Q: What chemical problem does this site pose for a binder?

A: The target, a WGR domain-containing protein from the Asgard group, offers strands with helical residues alongside. Aromatic and aliphatic side chains lie among lysines and an arginine, so a binder has to cover greasy surface while accommodating positive charge. Nothing here is measured in a lab: a prediction model supplies every structure and judges every effect.

Q: The target sequence is: MTPDVNKTGRYENQEKFKFWSGEIRGNFVTIRFGNIGTSGHCSSKEFPSQAAAENFLKKRKEEKIAEGFSLVEEEE

The starting design, a 71-residue minibinder, is: SMSEREIERLVDEIMVMIKGTPADRGVIRRYIREARDYGVSENGKIALMELLDISEDAANKIVRRVRRRLN

The two are predicted to dock like this:
């Protein structure tokens, strides 16, 4: 069994009315965010390696969960 | 408007403010260029917070510094 480490899936915080998701392609992390119901905004960061990108995205996901975001669906 | 040389100096200043890592430079540079070309925006600030993993207070300081330099 291999988890899909390239995408976090869609996270939402209903109290803040926000969504968040992340994706890795190579050594780039792309974050998508915005108000629930909108297409939002997308931005990226290049890391020195895929391992560094994976660690960053994992940490950000854990922080979002701690902020009250919950997984609502896997993203394509 | 700001030259690329002036942008790099501002990047350096912001890197000191946040004690950034080398990966952060590209994020900061893109923010400054977007602010120069399209204006300061809330989405730009949020992208800083997400990709630099900084507080809103720290992001607000960056936004204020960039806005002043663009004037």
């Amino acid at each position: 069994m291999t988890p899909d480490v390239n995408k976090t899936g869609r996270y939402e915080n209903q109290e803040k009315f926000k969504f968040w998701s992340g994706e890795i392609r190579g050594n780039f992390v792309t974050i998508r965010f915005g108000n629930i119901g909108t297409s939002g905004h997308c931005s990226s960061k290049e890391f020195p390696s895929q391992a560094a990108a994976e660690n960053f995205l994992k940490k950000r996901k854990e922080e979002k969960i701690a902020e009250g975001f919950s997984l609502v669906e896997e993203e394509e | 408007s700001m030259s690329e040389r002036e942008i790099e100096r501002l990047v350096d200043e912001i890197m000191v403010m946040i004690k950034g890592t080398p990966a952060d430079r590209g994020v900061i540079r893109r923010y400054i260029r977007e602010a120069r070309d399209y204006g300061v925006s809330e989405n730009g600030k949020i992208a800083l917070m997400e990709l630099l993993d900084i507080s809103e207070d720290a992001a607000n300081k960056i936004v204020r510094r960039v806005r002043r330099r663009l004037n």

How do they meet?

A: On the binder's third helix, Asn43 rests against target His41, and Ile46 and Ala47 against target Phe33. Binder Glu50 hydrogen-bonds to target Trp20, touches Ile31 and forms salt bridges with Arg60 and Lys64. Binder Leu51 nestles among target Ile31, Ser43, Ser44, Lys45 and Phe56, with a backbone hydrogen bond to Lys45. From the second helix, binder Asp24 and Val27 also meet that lysine, while Asp53, in a loop, pairs with target Lys59 and Arg60.

Q: Each step alters the binder and is compared with the running best. What does Ala23→Ser/Lys61→Arg do?

A: The predicted effect is positive, and both substitutions are kept. Ala23, in the second helix, only grazes target Lys45 and Glu46, whereas serine's hydroxyl allows a hydrogen bond to the Glu46 backbone. Position 61, in the fourth helix, has no lasting target contact either way. The new bond may help, but its share is not isolated.

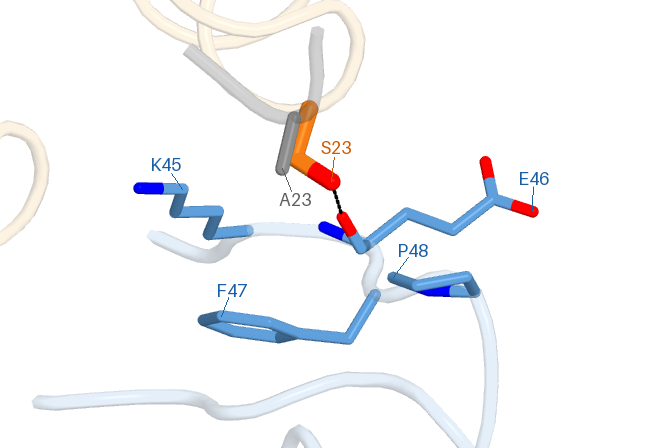
Ala23→Ser near target Lys45 and Glu46, with the old side chain gray, the new one orange and target residues blue. Here and below, any dashes link polar atoms that lie close in one sampled model; the description keeps to bonds found in a majority of the models.

Q: What about Ser23→Gln/Arg30→Gln/Glu34→Asp, all in the second helix?

A: The predicted effect is strongly negative. Gln23 lies against target Pro48 in place of the serine's hydrogen bond. Binder Arg30 bonds to the target's Cys42 backbone and touches Ser43, and Glu34 brushes target His41; their shorter replacements keep none of this. Any of these changes could contribute.

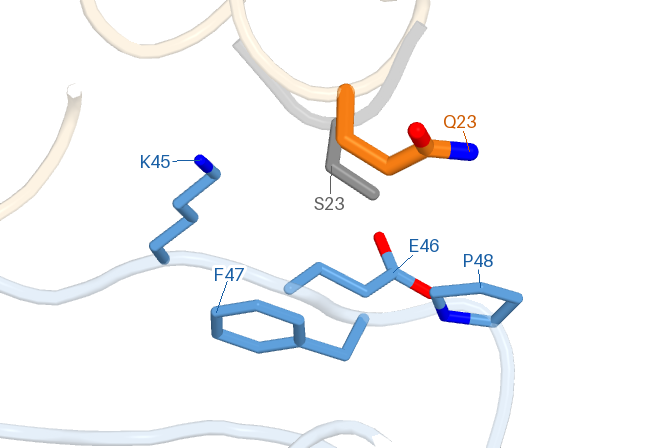
Ser23→Gln beside target Glu46 and Pro48.

Q: And Ala47→Met/Glu50→Lys, in the third helix?

A: This has a large negative predicted effect, and the binder is no longer placed reliably. Lysine would bring positive charge to where glutamate pairs with target Arg60 and Lys64, and methionine may crowd target Phe33. Both explanations are inferred from the earlier pose.

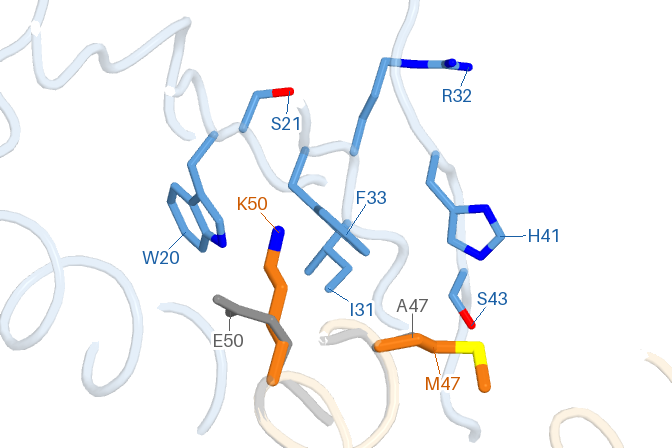
Glu50→Lys and Ala47→Met overlaid on the earlier pose, near target Trp20, Ile31 and Phe33.

Q: How does Ile46→Val/Leu51→Ala/Leu52→Met fare?

A: Its predicted effect is sharply negative, with no dependable arrangement of the two proteins. Valine offers less surface to target Phe33, and alanine would leave much of the leucine's space by target Ile31 and Phe56 empty. Binder Leu52 only skims target Lys45, so lost packing at the other two positions seems likelier to matter.

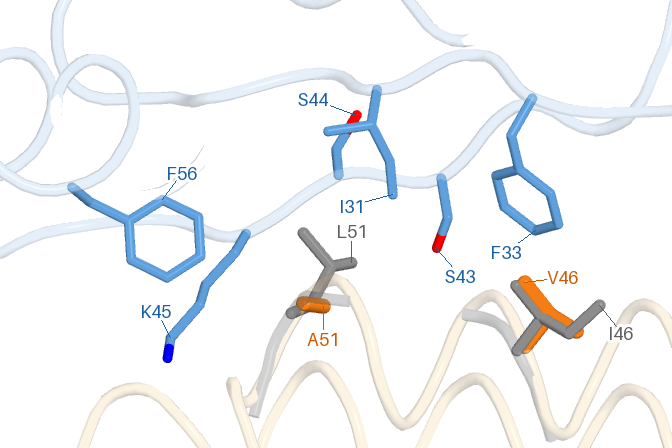
Leu51→Ala and Ile46→Val overlaid on the earlier pose, with target Ile31, Phe33 and Phe56.

Q: What comes of Ser23→Asn/Ala47→Ser?

A: The predicted effect is heavily negative. Asn23 leans on target Phe47 and Pro48 without the bond to Glu46. Ser47 only brushes target Phe33, His41 and Ser43, perhaps because a hydroxyl suits the aromatic ring less well than alanine's methyl. Binder Arg30 also moves its hydrogen bond from the backbone of target Cys42 to that of Ser44.

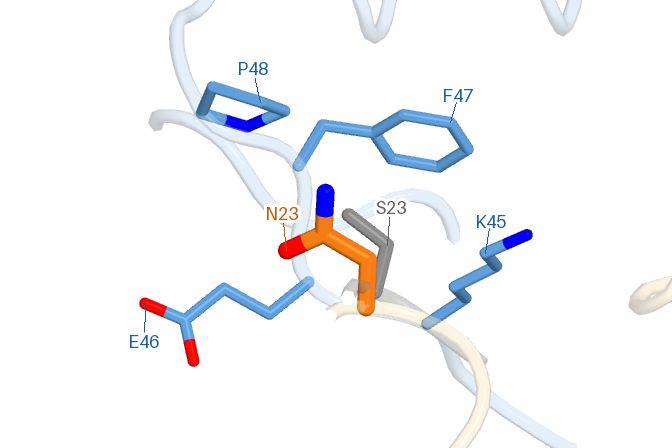
Ser23→Asn beside target Glu46, Phe47 and Pro48.

Q: What happens with Asp24→Glu/Glu34→Gln?

A: The predicted effect is strongly negative, and the binder's placement becomes uncertain. Glutamate keeps the charge that pairs Asp24 with target Lys45, but its extra carbon may spoil the geometry. Gln34 removes a charge near target His41. These modest changes do not readily explain so large a loss.

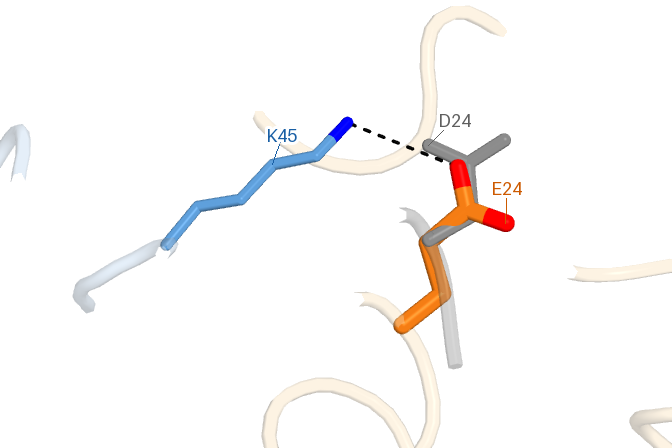
Asp24→Glu with target Lys45.

Q: And Asp53→Glu/Arg64→Glu?

A: Here the predicted effect is positive, and the pair joins the running best. Asp53 pairs with target Lys59 but sits close to the like charge of target Glu63. The longer Glu53 keeps the salt bridge, loses that close approach and lies against target Phe56. This plausibly helps, although binder position 64, with no steady target contact, also changes charge.

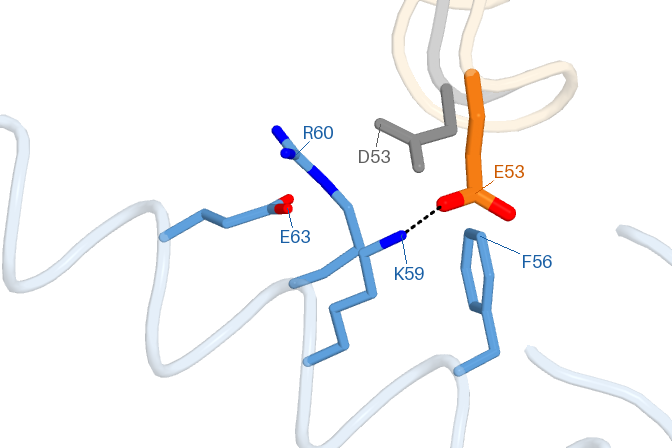
Asp53→Glu among target Phe56, Lys59, Arg60 and Glu63.

Q: What does Ser23→Asp/Val27→Thr/Leu51→Lys give?

A: A large negative predicted effect, with no trustworthy pose. Lys51 would put a charge into the partly greasy recess beside target Lys45. Thr27 makes another contact with that lysine more polar, and Asp23 brings an acid near target Glu46. Each is a possible liability.

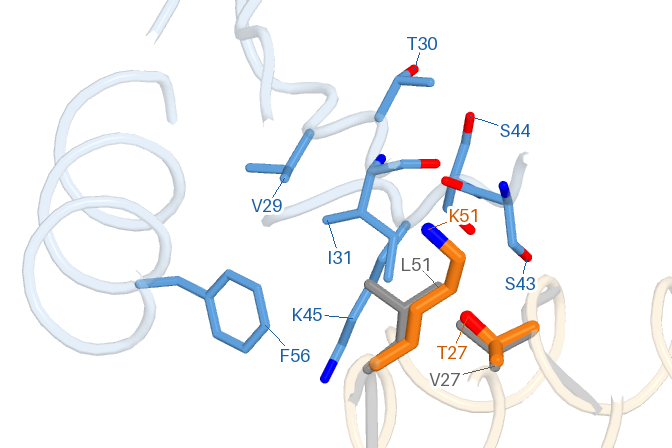
Leu51→Lys and Val27→Thr overlaid on the earlier pose, near target Ile31, Lys45 and Phe56.

Q: How about Arg30→Leu/Glu50→Gln?

A: The predicted effect is severely negative, and the model cannot settle on a complex. In the running best, Arg30 now only grazes target Ser43 and Ser44. Glutamine resembles Glu50 in shape but cannot form salt bridges with target Arg60 and Lys64, which suggests that the charge matters, though Leu30 may contribute.

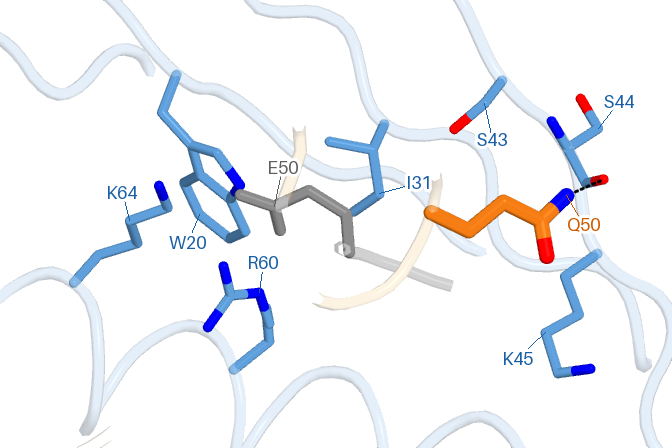
Glu50→Gln with target Trp20, Arg60 and Lys64.

Q: What follows from Asn43→Ala/Glu53→Asp?

A: The predicted effect is negative. Ala43 still touches target His41. Asp53 keeps the bridge to target Lys59, but loses the Phe56 contact and again approaches target Glu63. This reverses the earlier change and supports a preference for glutamate's reach, without isolating it.

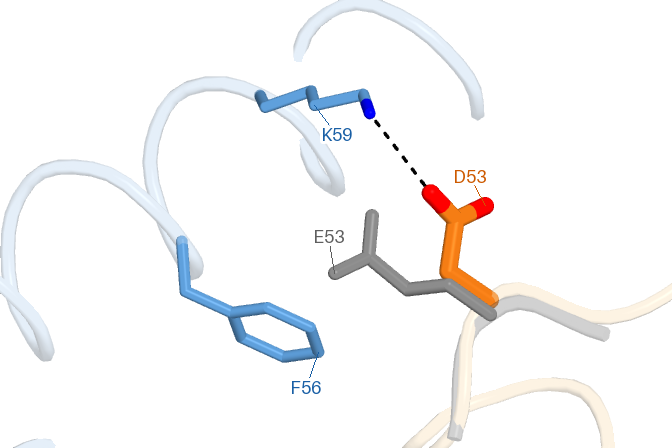
Glu53→Asp beside target Phe56 and Lys59.

Q: And Val27→Trp/Arg30→Lys?

A: Their predicted effect is strongly negative, leaving the docking unresolved. Lys30 preserves the charge at a lightly engaged position. Tryptophan is far larger than the valine resting on target Lys45, so crowding is a reasonable guess.

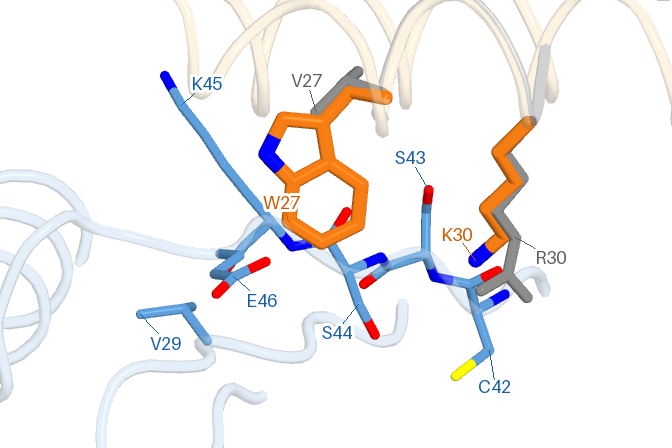
Val27→Trp and Arg30→Lys overlaid on the earlier pose, along target Ser43, Ser44 and Lys45.

Q: What is the result of Glu50→Leu/Leu52→Gln?

A: The predicted effect is again large and negative, and no convincing pose emerges. Leu50 might still cover target Ile31, but its side chain can neither hydrogen-bond to Trp20 nor pair with Arg60 and Lys64. Gln52 also adds polarity at a marginal contact with target Lys45.

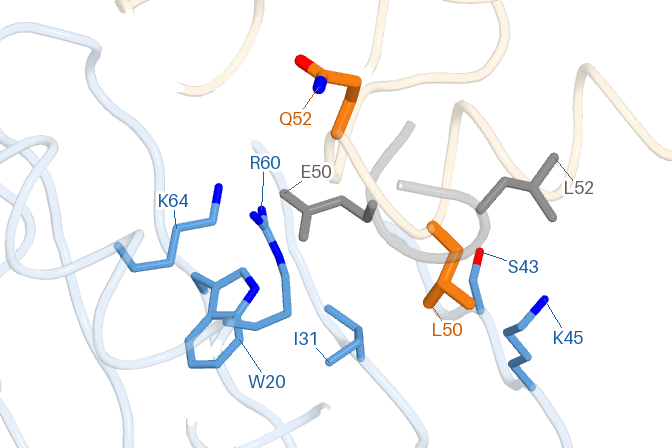
Glu50→Leu and Leu52→Gln near target Trp20, Lys45, Arg60 and Lys64.

Q: What about Val27→Ile/Leu51→Phe?

A: The pair has a strongly negative predicted effect, and the binder's position is left in doubt. Both residues stay hydrophobic but grow, and both adjoin target Lys45. Shape may therefore matter as much as greasiness, with a rigid ring fitting poorly where leucine sits.

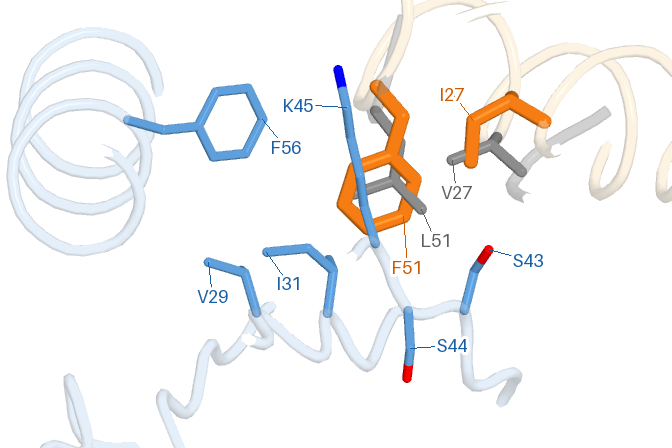
Leu51→Phe and Val27→Ile around target Ile31, Lys45 and Phe56.

Q: How does Arg30→Met/Glu50→Phe turn out?

A: The predicted effect is negative, and the binder adopts a different pose. Phe50 settles among target Val29, Ile31, Ser43, Ser44, Lys45, Phe47 and Phe56, much of it the surface that binder Leu51 covers in the running best. Met30 has no steady contact. The new packing apparently fails to repay the loss of glutamate's polar interactions.

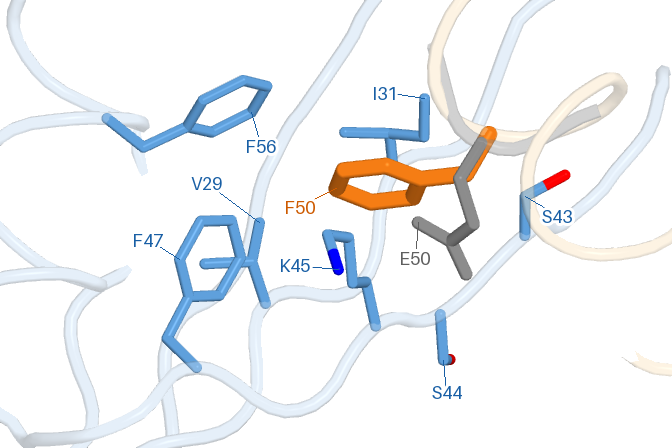
Glu50→Phe with the two binders superimposed, among target Val29, Ile31, Phe47 and Phe56.

Q: And Ser23→Pro/Asp24→Thr/Glu34→Arg?

A: The predicted effect is heavily negative. Pro23 only skims target Lys45 and Glu46, and Thr24 gives up the salt bridge to Lys45. Arg34 gains packing and a hydrogen bond with target His41, plus a bond to the Cys42 backbone. Added contacts thus need not improve a design; the lost bridge or proline's backbone constraint may outweigh them.

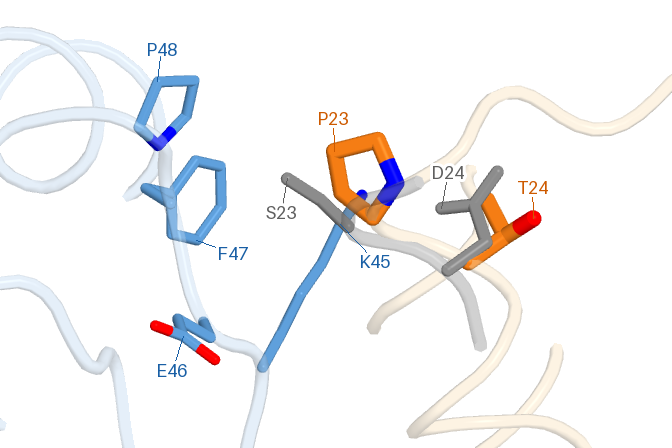
Ser23→Pro and Asp24→Thr beside target Lys45 and Glu46.

Q: What does Glu34→Arg/Leu51→Lys do?

A: Its predicted effect is strongly negative, with no reliable placement. Arg34 is compatible with a defined pose in the previous step, whereas both designs carrying Lys51 lack one. That points toward the cost of putting a charge against target Ile31 and Phe56, next to Lys45.

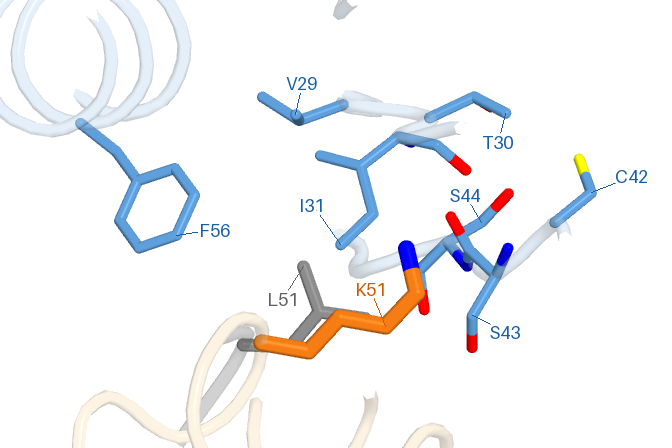
Leu51→Lys overlaid on the earlier pose, near target Ile31, Ser43 and Phe56.

Q: What about Asn43→Gln/Glu53→Ala?

A: The predicted effect is negative. Gln43 stays against target His41, but Ala53 loses the bridge to target Lys59 and only grazes Phe56 and Arg60. Binder Ala47 and Leu51 also lose their packing on target Phe33 and Phe56, respectively. New hydrogen bonds involving the backbone, from binder Arg30 to target Ser44 and binder Glu50 to target Arg60, seem not to compensate.

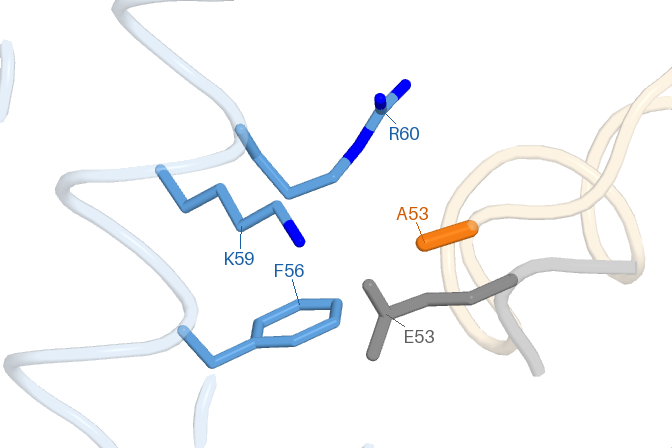
Glu53→Ala with target Phe56, Lys59 and Arg60.

Q: And Ser23→Gly/Arg30→Asn/Val40→Ile?

A: The predicted effect is positive, and all three are kept. Gly23 gives up the hydrogen bond to target Glu46 and only brushes it and Lys45. Neither Asn30 nor position 40, in a loop, holds a steady target contact. The contacts do not explain the gain, but they show that the serine's bond is dispensable here.

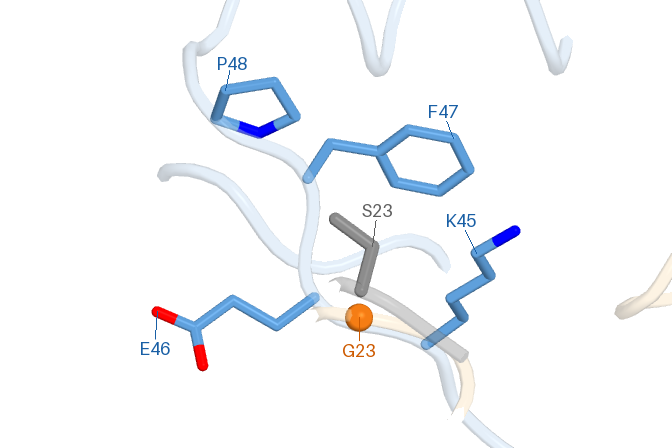
Ser23→Gly beside target Lys45 and Glu46.

Q: Which design comes out best overall?

A: The one from that step, with this sequence: SMSEREIERLVDEIMVMIKGTPGDRGVIRNYIREARDYGISENGKIALMELLEISEDAANRIVERVRRRLN

Relative to the start, it carries Ala23→Gly/Arg30→Asn/Val40→Ile/Asp53→Glu/Lys61→Arg/Arg64→Glu. The combined predicted effect is strongly positive, and the interface is modelled with confidence. The original core persists, with binder Asn43 now also touching target Phe33.

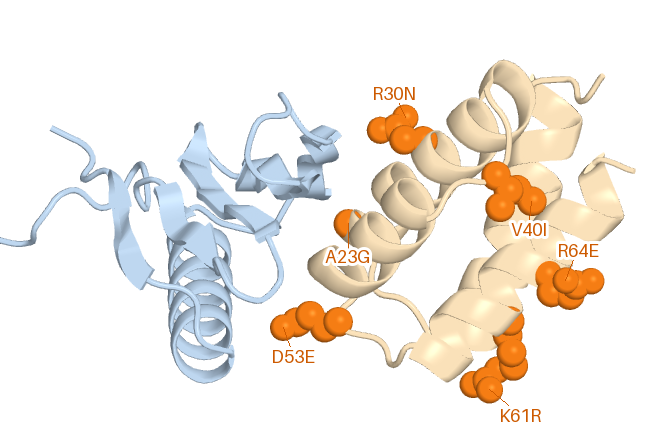
The final complex, with the target pale blue, the binder pale orange and side chains that differ from the start as orange spheres.

Q: So what does this target want from a binder?

A: The predictions favor an acid at binder position 50, meeting target Trp20, Arg60 and Lys64, beside a leucine at 51 that fits between target Ile31, Lys45 and Phe56. They favor glutamate at 53, long enough to lie on target Phe56 while pairing with Lys59. Binder Asp24 and a compact Val27 suit target Lys45, nonpolar Ile46 and Ala47 suit target Phe33, and Asn43 covers target His41. Position 23 does best with glycine, serine or alanine, and position 30 needs no target contact.

The predictions disfavor removing or reversing the charge at 50, shrinking, enlarging or charging 51, shortening 53, and adding bulk at 23, 27 or 47. Because every step combines substitutions, these preferences are inferred from patterns across designs, and whether any design really binds remains unknown.